User: The target is a Suppressor of fused-like domain-containing protein from Leifsonia, possibly a single domain of it. Where does a 68-residue minibinder sit on it, starting from these sequences?

Target: MLDALDEHFRKHLGRLAGARRFSGGAEGVEVDFDLLSFEPGDAGFAPVVTRGLSAHLLAMGSARTARVELLMLVPEALSELAESRICDIALDVVRSHRAPGRSHVLDQRGQVFPDSAMNALMSVAPVYQGSDFFILDTADERILFPWLMPITGAEAEYVQRNGSDAFETILEASTIDMRDPFRESLC

Starting binder: MSPRVTVERYRDEDGNLVEYRRYSRDDDDDDDDYVVIYTNRNGNVIAYWGFNGDDDDERFRRRRRRAR

Predicted starting complex, target first:
């Protein structure tokens, strides 16, 4: 239900800064959702989300289905680029009928942001948005909110070779802010 | 069918703060989602998510172990 979704965003992401609607077709499937941007939080990162992608019941992993809305967190100057990136990913999600599962790496075929070493995004629980944000669970449906966390090409290769559990161990030992698109690579 | 969230908070053997959240509906455990928020001694915060119907999240099970 869109009212519950809007309340979830207001409660956890703060003040809406902009909204843009996308409508289009993808291989015989009509795709219709909004892209929302919010004012940056105290740490200076602006949330950007899909609104309406959760109308699709999608495969996730090998064994389940899920409804999702996607999240990116970016410096405010990069909000328009983040809207473009998340829109393209949402279209790929609808086209493939698969939502990104835990620790799934989405190859971005180059730089995610200008002058940044981030070349991929990783689907993770949105730890910086508070513990209540990741799941909206109502009487009618459950919606997950994967954060598309920027990672470097080296980190993406590390995950592919060693698995996400190994990378999570590196994250636990680190003091680096994983939202920062200009952070150093951990691998 | 009423959704329910259960929250546990504890300190593990290494001194990390752990918050475990389990999202359930009725008594059917096969469709529960969960999130574990892990804060280490350096203040770094990471979250793990899992689905109870998929029994391969060994890292999550190890982190639920409570201090004595």
């Amino acid at each position: 239900m869109l009212d519950a979704l809007d309340e979830h965003f207001r409660k956890h992401l703060g003040r809406l800064a902009g909204a843009r609607r996308f409508s289009g077709g993808a291989e015989g499937v009509e795709v219709d959702f909004d892209l929302l941007s919010f004012e940056p939080g105290d740490a200076g990162f602006a949330p950007v989300v899909t609104r309406g992608l959760s109308a699709h019941l999608l495969a996730m992993g090998s064994a389940r289905t899920a409804r999702v809305e996607l999240l990116m967190l970016v410096p405010e100057a990069l909000s328009e680029l983040a809207e473009s990136r998340i829109c393209d990913i949402a279209l790929d999600v609808v086209r493939s009928h698969r939502a990104p599962g835990r620790s799934h790496v989405l190859d971005q075929r180059g730089q995610v942001f200008p002058d940044s070493a981030m070349n991929a995004l990783m689907s993770v629980a949105p730890v910086y948005q508070g513990s209540d944000f990741f799941i909206l669970d109502t009487a009618d449906e459950r919606i997950l909110f994967p954060w598309l966390m920027p990672i470097t090409g080296a980190e993406a290769e590390y995950v592919q070779r060693n698995g996400s559990d190994a990378f999570e161990t590196i994250l636990e030992a680190s003091t680096i802010d994983m939202r920062d698109p200009f952070r150093e690579s951990l691998c | 069918m009423s959704p329910r969230v259960t929250v546990e908070r504890y300190r593990d053997e290494d001194g990390n703060l752990v918050e475990y959240r389990r999202y359930s509906r009725d008594d059917d455990d096969d469709d529960d989602d969960y999130v574990v928020i892990y804060t280490n001694r350096n203040g770094n915060v990471i979250a793990y998510w899992g689905f109870n119907g998929d029994d391969d999240d060994e890292r999550f099970r190890r982190r639920r172990r409570r201090a004595r």

Model: The site spans target strands carrying R64, V124, I135 and R142, loops carrying R102, V127, S131 and F134, and a helical stretch from D165 to A173 that leads into another loop. The binder meets it mainly with its strands. Every structure and every effect on binding here is a model's prediction, not a measurement.

User: The first candidate makes binder mutations E19Q and R21E in strand 2. Both old residues hydrogen bond to target S131, and R21 forms a salt bridge with target D132. What happens?

Model: The pair is predicted to be damaging, so the starting design remains the current lead. The model cannot place this binder reliably. Putting glutamate near an aspartate plausibly turns attraction into repulsion, though E19Q may contribute.

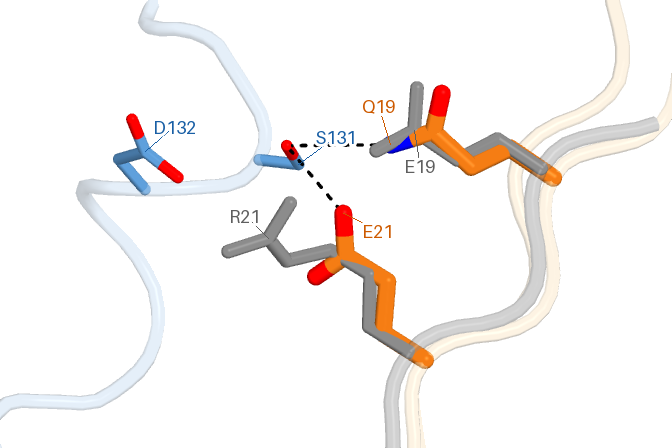
Binder R21E and E19Q near target S131 and D132, with old side chains in gray, new ones in orange and target residues in blue. Throughout, dashed lines are the polar contacts of just the one model drawn; the text goes by what most predictions agree on, which may be fewer bonds.

User: What about N44F in strand 4? The asparagine hydrogen bonds to the backbone of target S174 and touches T175.

Model: The modelled interface improves, and this becomes the current lead. The ring lies against target L171, E172, S174, T175, I176 and M178, while binder R21 and I37 gain contact with target F134. Wider nonpolar coverage may help in this background, despite several lost hydrogen bonds.

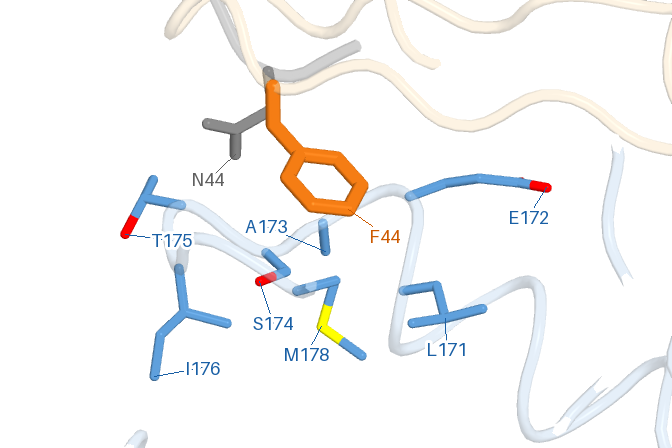
Binder N44F beside target L171 through I176, and M178.

User: Next come N42Q and Y48F. Loop residue N42 touches target T175, while Y48 in strand 4 lies against target R102 and E168 and hydrogen bonds to E172.

Model: Predicted affinity rises, and both are carried forward. Binder Q42 still touches target T175. Binder F48 gives up the hydrogen bond, keeps target R102 and E168, and adds V124 and L171. Dropping the hydroxyl may let the ring settle among those hydrophobic residues, but neither mutation can be credited separately.

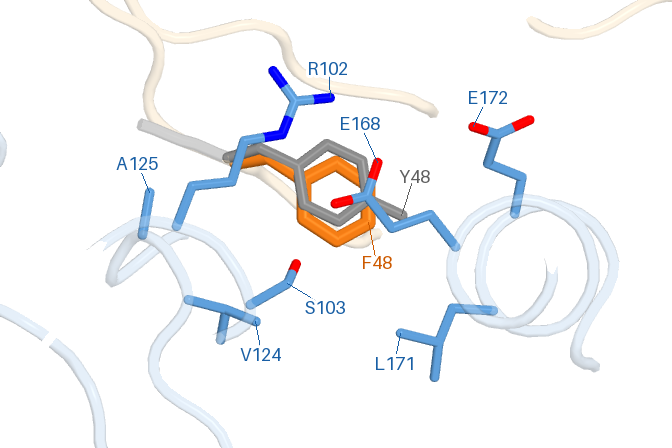
Binder Y48F among target R102, V124, E168, L171 and E172.

User: Binder V35 in strand 3 rests against target F134. How does V35W fare?

Model: It is far less likely to bind, by the model, and is dropped. No dependable arrangement of the complex emerges. Tryptophan is probably too bulky for a space that valine fits.

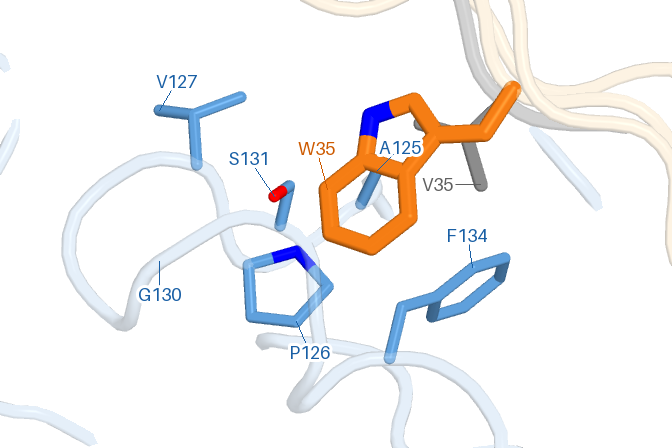
Binder V35W near target V127, S131 and F134.

User: And Y23R with V45S? Y23 in strand 2 touches target I135 and hydrogen bonds through its backbone to R142. V45 in strand 4 contacts target V127 and Y128.

Model: Together they are predicted to destabilize the complex greatly, so neither is kept. Binder R23 retains the old contacts and adds a salt bridge to target D137, while S45 only grazes its target neighbours. Contacts with target F134 and M149 are lost elsewhere. The new salt bridge does not rescue the pair, and this candidate cannot show which mutation is responsible.

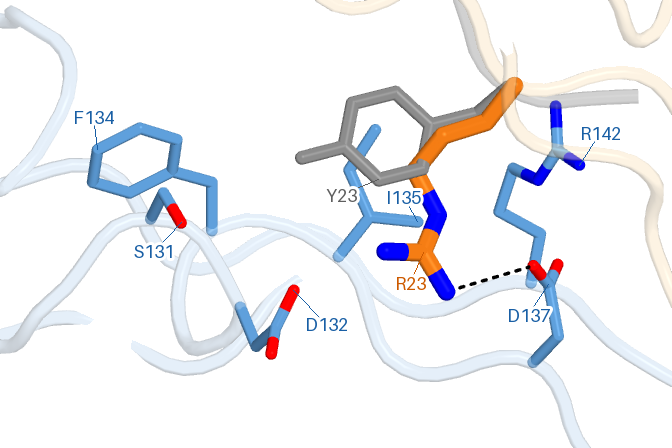
Binder Y23R near target I135, D137 and R142.

User: Binder D33 in strand 3 forms salt bridges with target R64 and R142 and touches I135. What does D33I do?

Model: It is predicted to be tolerated, with no clear gain, so the current lead stands. Isoleucine nestles against target I135, R142 and L144, and the backbone of binder D30 now hydrogen bonds to target R64. Nonpolar contact seems to compensate for the missing salt bridges.

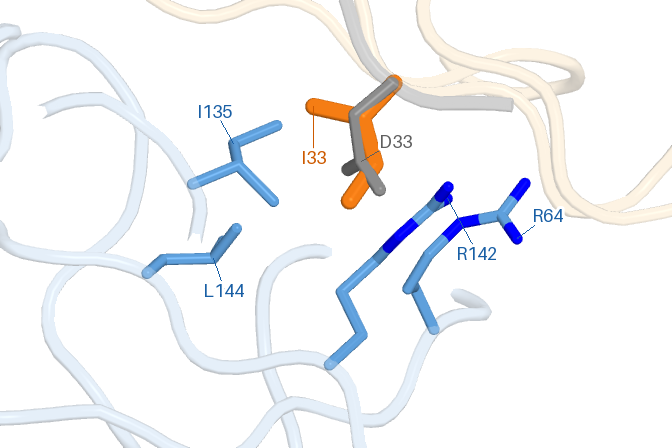
Binder D33I among target R64, I135, R142 and L144.

User: What about Y23R alone, replacing the tyrosine that lies against target I135 and bonds to R142?

Model: Predicted affinity falls sharply, and the mutation is discarded. The binder's position becomes uncertain. This substitution could therefore account for the earlier loss with V45S. An aromatic ring probably covers target I135 better, and arginine brings positive charge close to target R142.

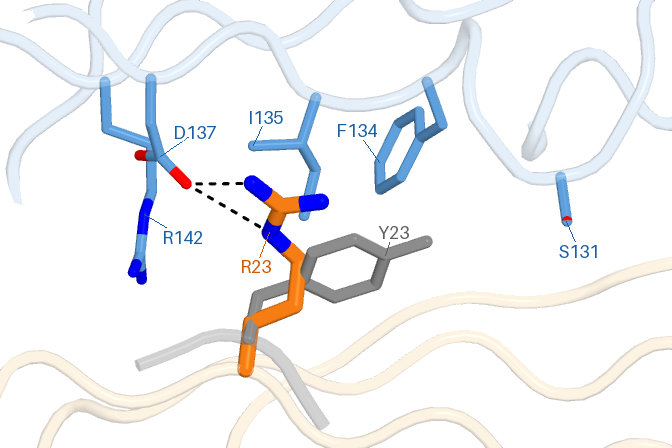
Binder Y23R with target F134, I135, D137 and R142.

User: Binder I46 in strand 4 contacts target M149, L171 and E172. How does I46L compare?

Model: The modelled interface deteriorates badly, and isoleucine stays. Leucine reaches only target L171, and binder N40 loses its hydrogen bond to the backbone of target E172. The side chains are the same size, so shape is the likely cause. Isoleucine branches nearer the backbone, which also suits a strand.

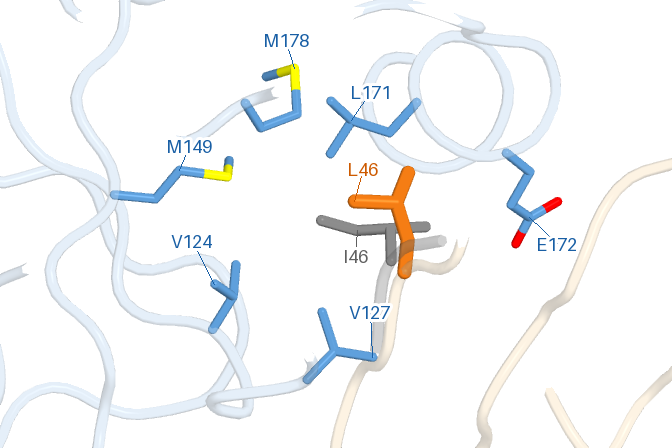
Binder I46L near target M149, L171 and E172.

User: Now N16F with F48E. N16 in strand 2 just brushes target E172, while F48 sits against target R102, V124, E168 and L171.

Model: This pair is predicted to be severely damaging and is not kept. The model finds no convincing way to seat the binder. Glutamate would remove the ring and place negative charge near target E168 and E172, a plausible cause, although N16F is not tested separately.

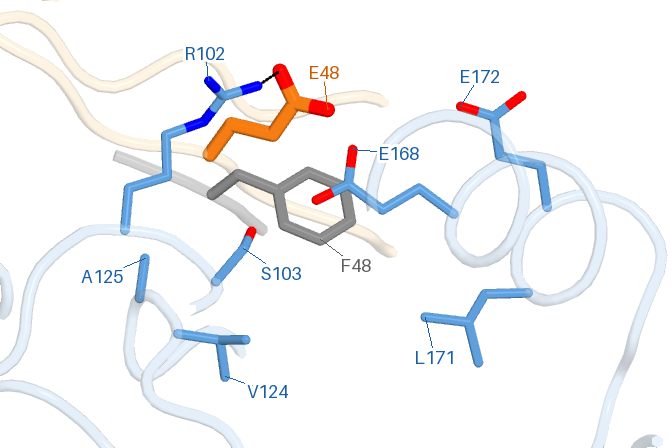
Binder F48E among target R102, V124, E168, L171 and E172.

User: What of D33G with Q42G? D33 pairs with target R64 and R142 and touches I135, and Q42 touches target T175.

Model: The candidate is much less likely to bind, by the model, leaving the current lead in place. Binder G33 hardly reaches target R142, and G42 makes no lasting contact. Unlike isoleucine, glycine offers nothing in exchange for the salt bridges. Two glycines may also loosen the binder, and their effects cannot be separated.

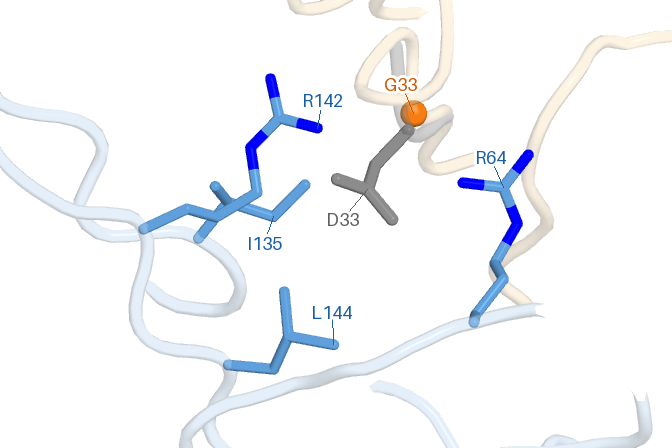
Binder D33G near target R64, I135, R142 and L144.

User: Consider Y34W with F48A. Y34 in strand 3 only skims target R102, and F48 occupies the space by target R102, V124, E168 and L171.

Model: Predicted affinity falls steeply, so both are dropped. The predicted complex is too uncertain to read contacts from. Alanine probably leaves a gap where the ring sat, though the added bulk at binder position 34 could also interfere.

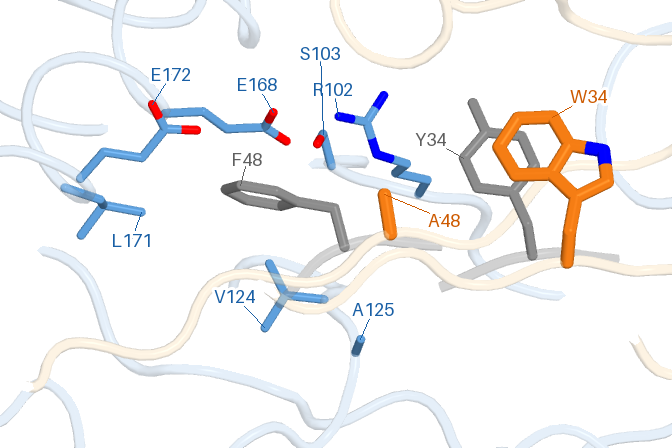
Binder F48A and Y34W near target R102, V124, E168 and L171.

User: Binder F44 now touches target T175 and I176. What if F44N restores the original residue?

Model: The reversal is predicted to be tolerated, with about the same result, and the current lead keeps F44. Asparagine touches target S174 and T175 and hydrogen bonds to the backbone of I176. The ring's earlier advantage seems to depend on context: its contacts had already shrunk when N42Q and Y48F arrived.

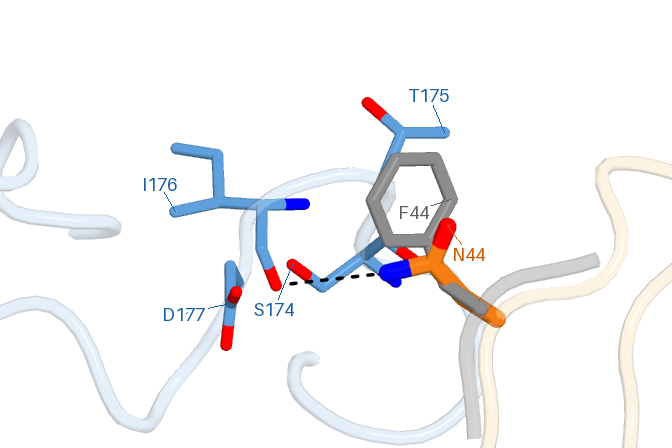
Binder F44N beside target S174, T175, I176 and D177.

User: What about D33I together with V45S? D33 has its salt bridges to target R64 and R142 and its contact with I135, and V45 touches target V127 and Y128.

Model: The combination is predicted to stabilize the complex and becomes the current lead. Binder I33 meets target I135, R142 and L144, while S45 keeps contact with target V127. Binder R21 gains a hydrogen bond to the backbone of target S131, and binder W49 reaches target M60. Since D33I alone is neutral, V45S appears to help in its company, though the contacts do not clearly explain why.

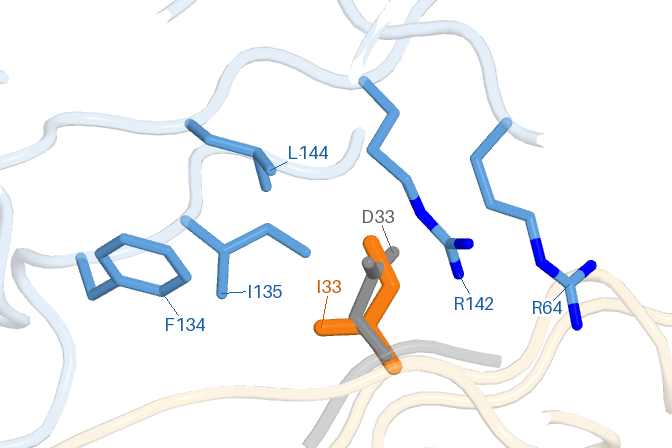
Binder D33I with target R64, F134, I135, R142 and L144.

User: Next are F48L and W49Y in strand 4. F48 contacts target R102, V124, E168 and L171. W49 spreads across target M60, G101, R102, S123, V124, A125, F134 and P146, with a backbone hydrogen bond to R102.

Model: The modelled interface deteriorates, and neither is adopted. Binder L48 touches only target E168 and E172. Binder Y49 hydrogen bonds to target R102 but covers less of the surrounding surface. Shrinking both neighbours probably sacrifices too much hydrophobic contact, though their shares are unclear.

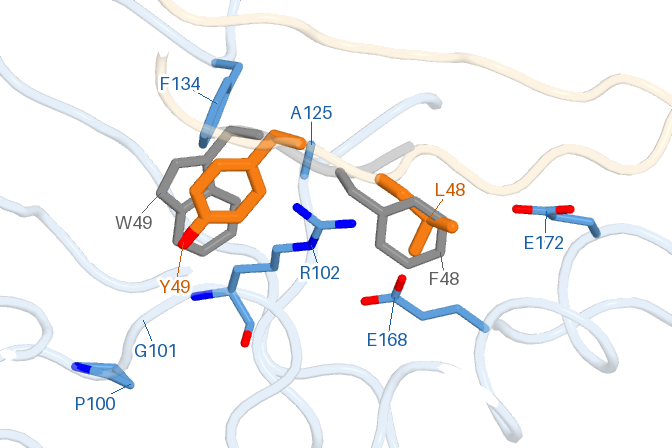
Binder W49Y and F48L near target R102, A125, F134, E168 and E172.

User: And F44Y with R65E? F44 touches target T175 and I176, and R65, in the binder's helix, touches target D165.

Model: Predicted affinity is essentially unchanged, so the current lead holds. Binder Y44 keeps both contacts and adds a hydrogen bond to the backbone of target T175, while E65 has no consistent partner. Both positions look permissive, unless a gain and a loss cancel.

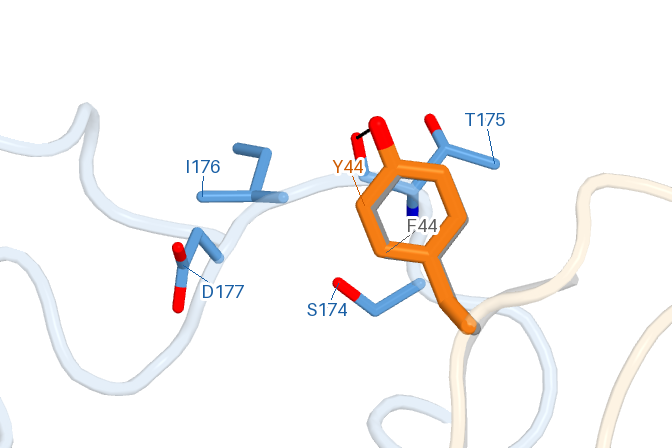
Binder F44Y beside target S174, T175, I176 and D177.

User: How about E19N with W49Y? E19 now has only faint contact with target S131, while W49 covers the broad patch around target R102, V124 and F134.

Model: The pair is predicted to be tolerated but brings no gain, and is not carried forward. Binder N19 makes no persistent contact. Binder Y49 keeps most of the tryptophan's contacts and hydrogen bonds to the backbone of target P100 and G101. Tyrosine can apparently serve here, which points to F48L, or its pairing with W49Y, as the earlier problem.

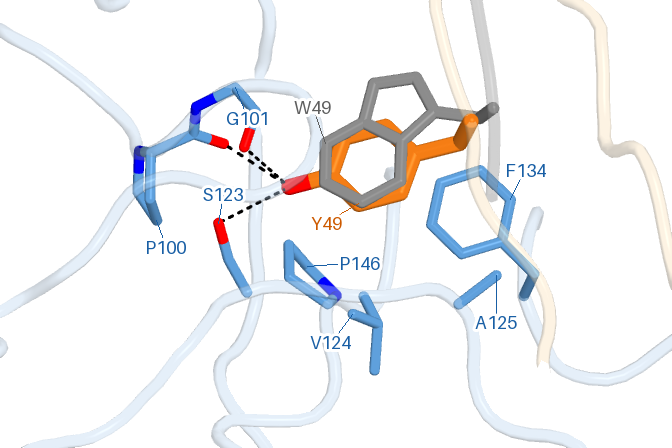
Binder W49Y among target P100, G101, V124, A125, F134 and P146.

User: Binder A47 in strand 4 touches target A125, and their backbones share a hydrogen bond. What does A47S do?

Model: It is predicted to destabilize the complex, so alanine is retained. Serine keeps both interactions and adds contact with target V127, but binder R21, Y23 and N40 each lose a hydrogen bond to the target. A hydroxyl may fit poorly in this close, nonpolar spot and shift the binder.

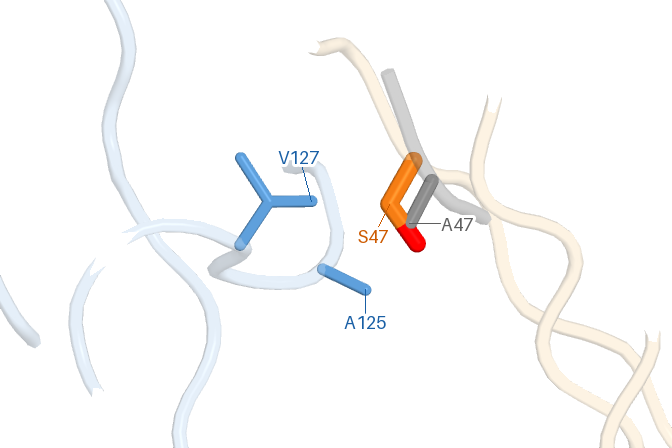
Binder A47S next to target A125 and V127.

User: Which design is best overall?

Model: It is the one carrying D33I, N42Q, N44F, V45S and Y48F. It is far more likely to bind than the start, by the model, and its interface is predicted with confidence.

Final binder: MSPRVTVERYRDEDGNLVEYRRYSRDDDDDDDIYVVIYTNRQGFSIAFWGFNGDDDDERFRRRRRRAR

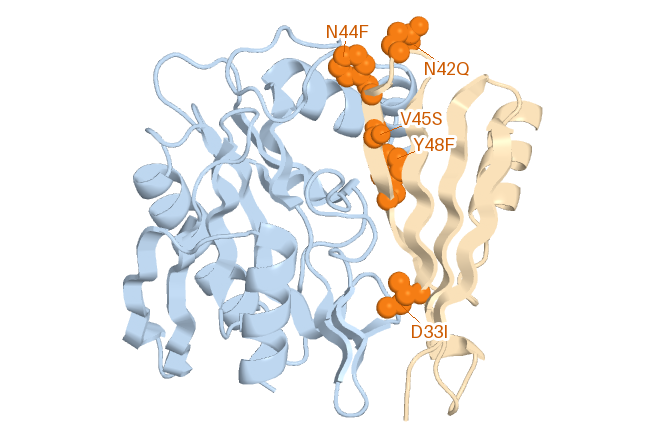
The whole final complex, with the target in pale blue, the binder in pale orange and side chains that differ from the start as orange spheres.

User: So what does this target want from a binder?

Model: The predictions favor a closely fitted hydrophobic core on binder strand 4. That means isoleucine at 46 against target M149 and L171, alanine at 47 against target A125, phenylalanine at 48 by target V124 and L171, and a large aromatic at 49, either tryptophan or apparently tyrosine.

Around that core, they favor a compact valine at binder position 35 against target F134, tyrosine at 23 over target I135, and probably arginine at 21 for target S131 and D132. Isoleucine at 33 works best when paired with serine at 45. Position 44 is more forgiving, accepting phenylalanine, tyrosine or asparagine in later backgrounds.

The clearest binder substitutions to avoid are arginine at 23, tryptophan at 35, leucine at 46 and serine at 47. Smaller or acidic residues at 48, glutamate at 21, and glycines at 33 and 42 also look unfavorable, although each appears only alongside another mutation.